The target is the guanylate kinase-like domain of human caspase recruitment domain-containing protein 11.

Target sequence: RRRPVLFTPTVLAKTLVQRLLNSGGAMEFTICKSDIVTRDEFLRRQKTETIIYSREKNPNAFECIAPANIEAVAAKNKHCLLEAGIGCTRDLIKSNIYPIVLFIRVCEKNIKRFRKLLPRPETEEEFLRVCRLKEKELEALPCLYATVEPDMWGSVEELLRVVKDKIG

Starting minibinder sequence: SDDEDEDDLQDADLPMDDLAFKFRDLVESNTRRAARWAASVARRPGGRARVQEAADRARRELKYDPDLVDAVDIVMKRVEERLAQ

All structures described here, and all gains, losses and ties in binding, are computed estimates rather than measurements.

In the first trial, following the binder mutation F21H, predicted binding is slightly reduced. Phe21, in the binder's second helix, rests against target Glu137, and histidine keeps this contact while adding a hydrogen bond. Farther along the helix, however, binder Glu28 loses its hydrogen bonds to target Thr10 and Gly85, which may outweigh the local gain. The starting design remains the parent sequence, the best so far and the basis for the next trial.

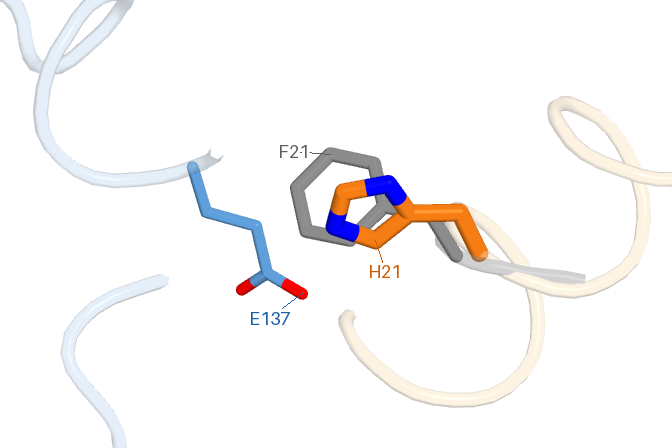
F21H beside target Glu137, with the old side chain in gray, the new one in orange and the target in blue. The close-ups each come from a single predicted structure, whose polar contacts are dashed; only those that persist from model to model count as bonds in the text.

Combining R33G and D67N in the second trial is predicted to make a far looser binder. Arg33, in the binder's third helix, forms a salt bridge with target Asp91 that glycine cannot replace. In the fifth helix, Asn67 retains the backbone hydrogen bond that aspartate makes to target Arg55. The lost bridge, the flexibility of glycine in a helix and the loss of charge at position 67 could all contribute, and the trial does not separate them.

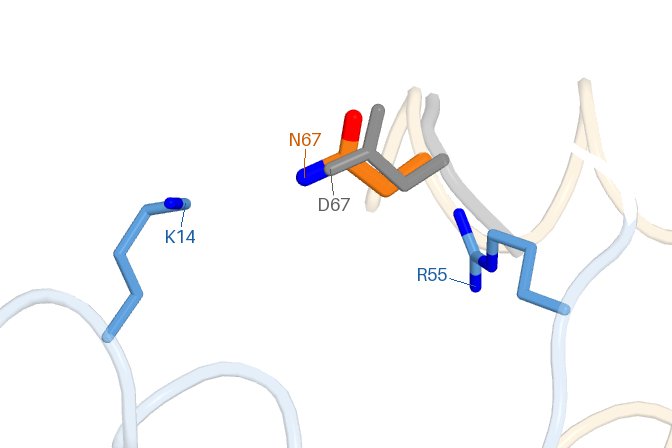
D67N with target Lys14 and Arg55.

The binder bearing S29H and Y64M, in the third trial, is expected to engage the target less tightly than the parent sequence. At the end of the second helix, His29 preserves serine's backbone hydrogen bond to target Ser54 and its contacts with Gly87 and Cys88. Met64, in a binder loop, still meets target Val11, Glu126 and Phe127 but lacks tyrosine's contact with Val130. Binder Glu28 also loses its backbone bond to target Gly85. Neither mutation can be blamed alone.

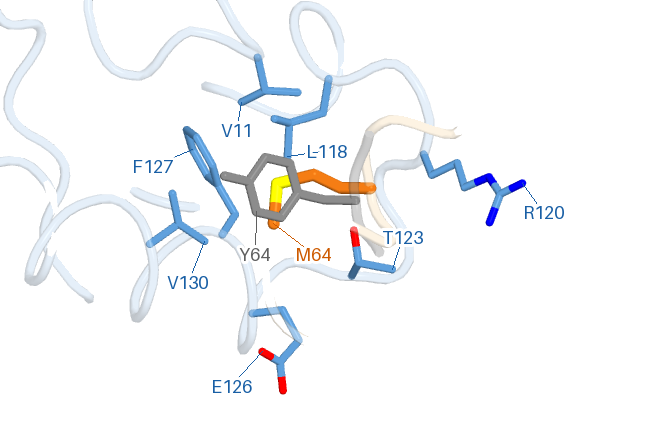
Y64M among target Val11, Glu126, Phe127 and Val130.

In the fourth trial, K63A and D67G together decrease the binder's computed affinity. Loop residue Lys63 makes a salt bridge to target Glu126 and a backbone hydrogen bond to target Arg120, whereas alanine only grazes target Thr123. Gly67 gives up the backbone bond to target Arg55. Loosening these neighboring attachments at once plausibly accounts for the decline.

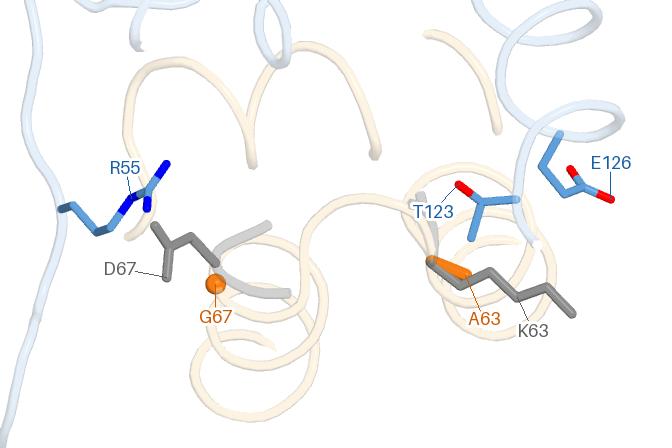
K63A and D67G with target Arg55, Thr123 and Glu126.

As far as modelled binding goes, the fifth trial's combination of D25N, R32M and Y64L is neutral. In the third helix, Met32 gives up arginine's hydrogen bond to target Gln46, but removes a positive charge near target Arg39 and adds Phe62 to its contacts with target Phe42 and Leu43. In the second helix, Asn25 loses aspartate's bonds to target Gly87 and Arg90, while Leu64 stays against target Val11 and Phe127. Gains and losses may cancel, and the parent sequence is retained.

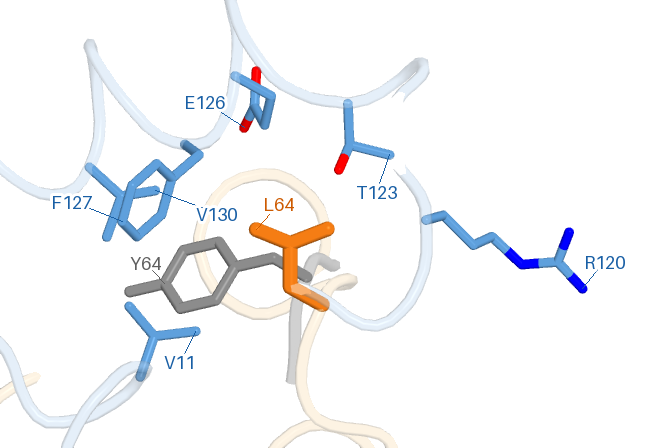
Y64L among target Val11, Thr123, Glu126 and Phe127.

Following R24L, R32M and Y64M in the sixth trial, predicted binding is enhanced. Leu24, in the second helix, sacrifices a salt bridge to target Glu137 but removes a like charge beside target Lys134. Met32 again lies on the hydrophobic patch of target Phe42, Leu43 and Phe62, and Met64 touches target Val11, Thr123, Glu126 and Phe127. Relief of charge repulsion, with a better nonpolar match at position 32, is a reasonable interpretation, although no mutation is tested alone. All three enter the parent sequence.

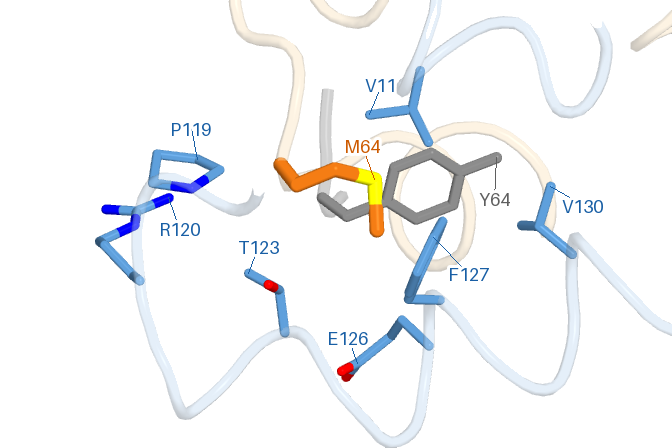
Y64M with target Val11, Pro119, Thr123, Glu126 and Phe127.

In the seventh trial, F21V with E61L is predicted to give a tighter binder than this new parent sequence. Where Phe21 touches target Leu133 and Glu137, valine sits against Val130 and Leu133, both nonpolar. In the binder's fourth helix, Leu61 meets target Phe127, replacing a glutamate that lay against target Val130. The pair seems to suit the hydrophobic face of this target helix, even though binder Glu28 and Lys63 lose their salt bridges to it. Both mutations are carried forward.

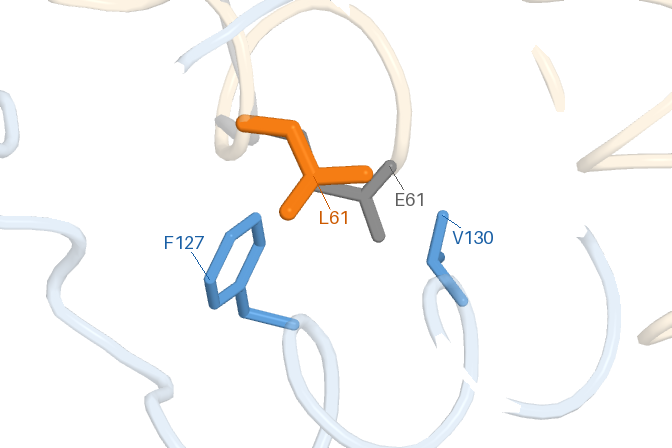
E61L near target Phe127 and Val130, with the old binder superimposed on the new pose.

The eighth trial's binder, bearing R57H, D65Y and D67A, is expected to hold the target about as tightly as the parent sequence. His57, in the fourth helix, stays against target Glu126 without arginine's like charge near target Arg129. Loop residue Tyr65 trades a salt bridge with target Lys14 for hydrogen bonds to target Val11 and Thr15. Ala67 keeps the bond to target Arg55, which needs only the binder's backbone. The exchanges bring no net advantage and are not kept.

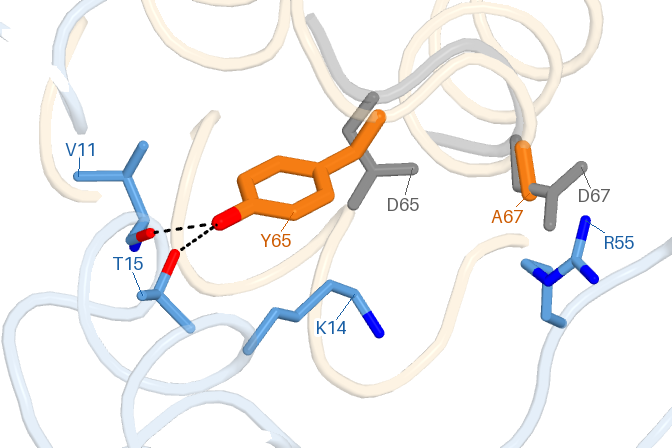
D65Y and D67A with target Val11, Lys14, Thr15 and Arg55.

In the ninth trial, the T31N change lowers predicted affinity. Thr31, at the start of the third helix, lies along a target strand, pairing with the backbone of Ser54, touching Arg55 and hydrogen bonding to the backbone of Glu56. Asparagine maintains all but the Glu56 bond, and neighboring binder Met32 loses touch with target Leu43. Threonine's short, hydroxyl-bearing side chain appears to fit this strand better, and it stays.

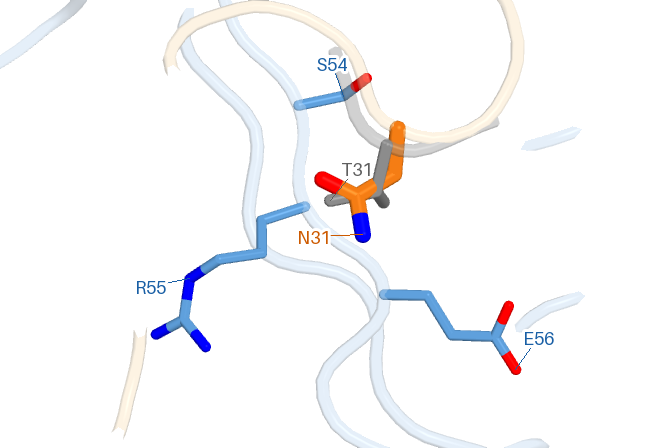
T31N alongside target Ser54, Arg55 and Glu56.

For computed binding, D25Y in the tenth trial is strongly detrimental. In the parent sequence, Asp25 hydrogen bonds to the target backbone at Ile86 and Gly87 and pairs with target Lys134. Tyrosine leans on Ile86 and Gly87 and bonds to target Arg90, but loses those original polar interactions. Since asparagine is tolerated alongside other mutations in the fifth trial, the bulk of the ring may matter more than the lost charge. Asp25 is retained.

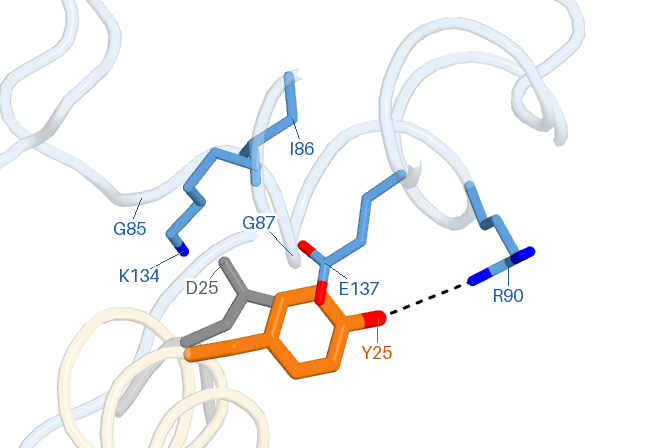
D25Y among target Ile86, Gly87, Arg90 and Lys134.

Following K63A alone, in the eleventh trial, predicted binding is essentially unaltered. Binder Lys63 now forms a salt bridge with target Glu122, and this appears dispensable, since alanine merely brushes target Pro119. The result casts suspicion on D67G in the fourth trial, although Lys63 has different partners in that earlier background. The parent sequence is unchanged.

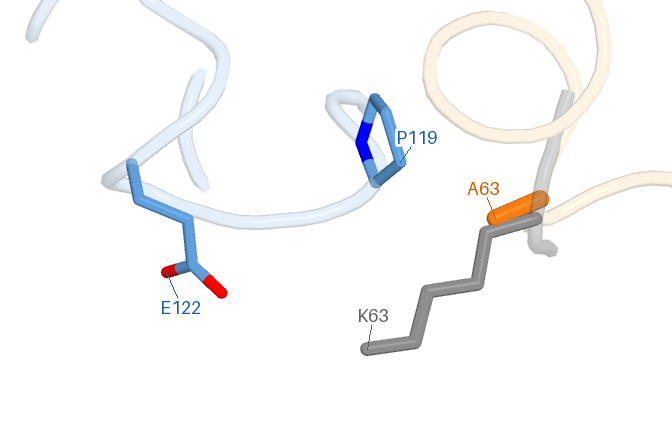
K63A with target Pro119 and Glu122.

In the twelfth trial, N30H is predicted to make the binder slightly tighter. Asn30, in the loop between the second and third helices, hydrogen bonds to target Ser54. Histidine keeps that bond, lies against target Ile51, Ile52 and Tyr53, and adds hydrogen bonds to the Ile52 backbone and target Asp91. A ring that offers both a flat surface and polar nitrogens seems well matched to this mixed site. N30H joins the parent sequence.

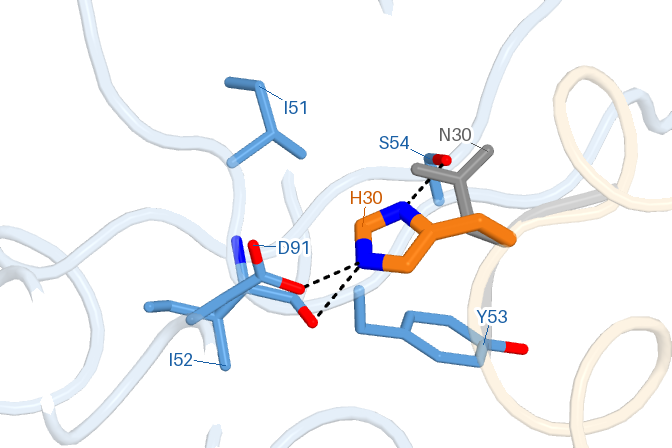
N30H with target Ile51, Ile52, Tyr53, Ser54 and Asp91.

The binder bearing D18E, in the thirteenth trial, is modelled as engaging the target about as tightly as the parent sequence. Asp18, early in the second helix, scarcely reaches target Leu133, and the longer glutamate makes fuller contact. A charged side chain probably gains little from resting on leucine, and the mutation is not kept.

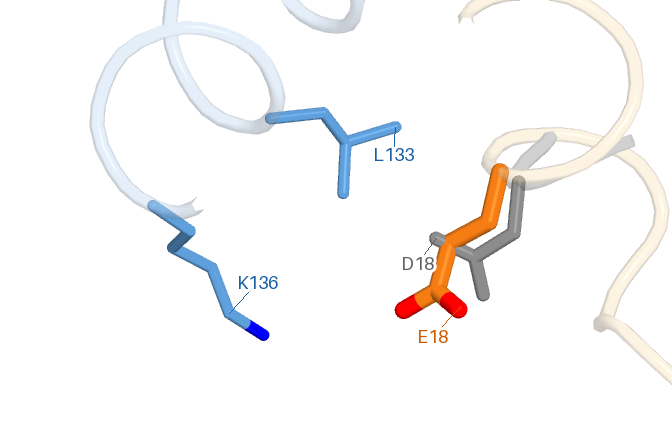
D18E near target Leu133 and Lys136.

In the fourteenth trial, E28H and R60K together decrease expected affinity. His28 still touches target Thr10 but loses glutamate's hydrogen bond to it, along with the backbone pairing to target Gly85. In the fourth helix, Lys60 keeps arginine's charge but not its salt bridge to target Glu126. Either loss could contribute, and neither mutation is carried forward.

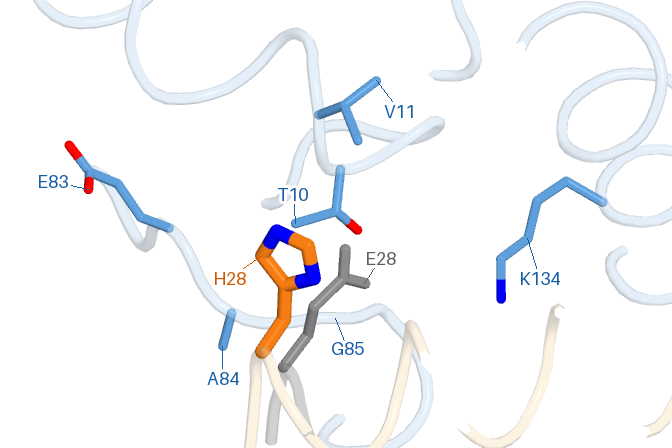
E28H among target Thr10, Val11, Gly85 and Lys134.

As far as predicted binding goes, R60V in the fifteenth trial is neutral. Valine also forfeits the salt bridge to target Glu126 and only skims target Thr123, while binder Leu24 and Leu61 gain contacts with target Val130 and Val11, respectively. The bridge thus seems expendable, which points tentatively to E28H as the costlier mutation in the preceding trial. The parent sequence stands.

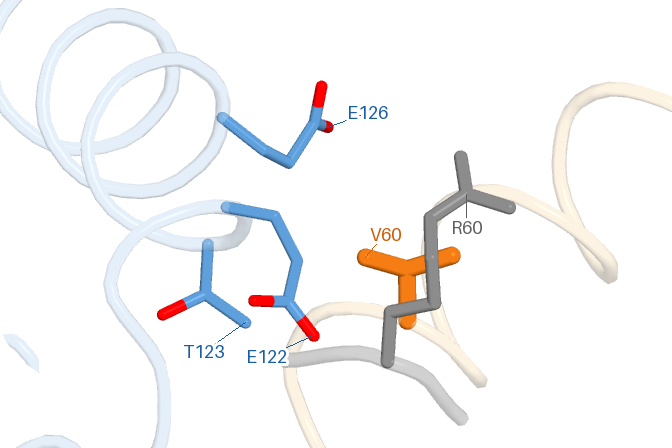
R60V with target Glu122, Thr123 and Glu126.

Following R33S in the sixteenth trial, computed binding is about the same, and the mutation is not adopted. Serine loses the salt bridge to target Asp91 and finds no lasting partner. That bridge alone is therefore a doubtful explanation for the large drop in the second trial, where glycine itself or D67N may matter. The backgrounds differ, however, because binder His30 now also bonds to Asp91.

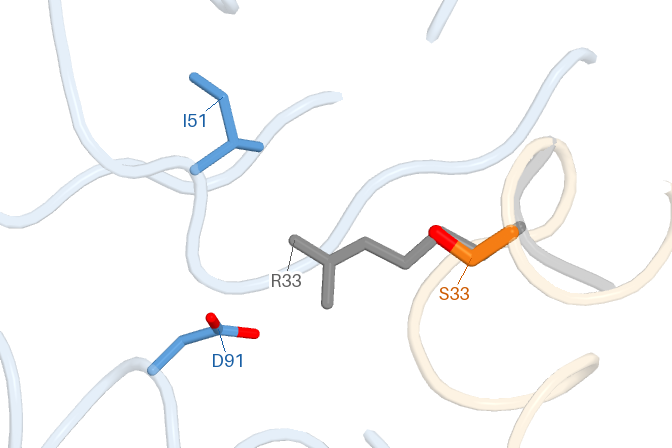
R33S near target Ile51 and Asp91.

The best design overall is that of the twelfth trial, carrying F21V, R24L, N30H, R32M, E61L and Y64M. It is predicted to bind far better than the starting sequence, and its interface is modelled with confidence.

Final sequence: SDDEDEDDLQDADLPMDDLAVKFLDLVESHTMRAARWAASVARRPGGRARVQEAADRARRLLKMDPDLVDAVDIVMKRVEERLAQ

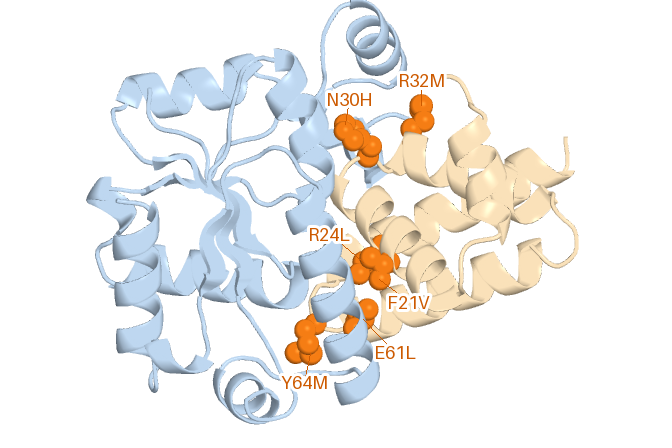
The final complex, with the target in pale blue, the binder in pale orange and the side chains that differ from the start as orange spheres.

The predictions favor a binder with a closely fitted polar core running from position 25 to 31. Binder Asp25 and Glu28 bond to the target backbone at Gly87 and Gly85, with Glu28 also reaching target Thr10. Binder Ser29 and Thr31 pair with the target strand at Ser54, and histidine between them adds a modest benefit, apparently through packing and hydrogen bonds. Around this core, the favored combinations place nonpolar side chains on nonpolar surfaces: binder Met32 on target Phe42, Leu43 and Phe62, binder Val21 on target Val130 and Leu133, and binder Leu61 on target Phe127. They also include Met64, which ends up against target Pro119, and drop the arginines at binder positions 24 and 32 that face positive target residues.

The predictions argue most clearly against tyrosine at binder position 25 and asparagine at 31, and mildly against histidine at 21. Histidine at 28 and glycine at 33 or 67 are suspect, though each appears only alongside another mutation. The salt bridges from binder positions 33, 60 and 63 can each be given up singly in the later designs at little predicted cost, so preserving the core hydrogen bonds and covering the hydrophobic patches appear to matter more.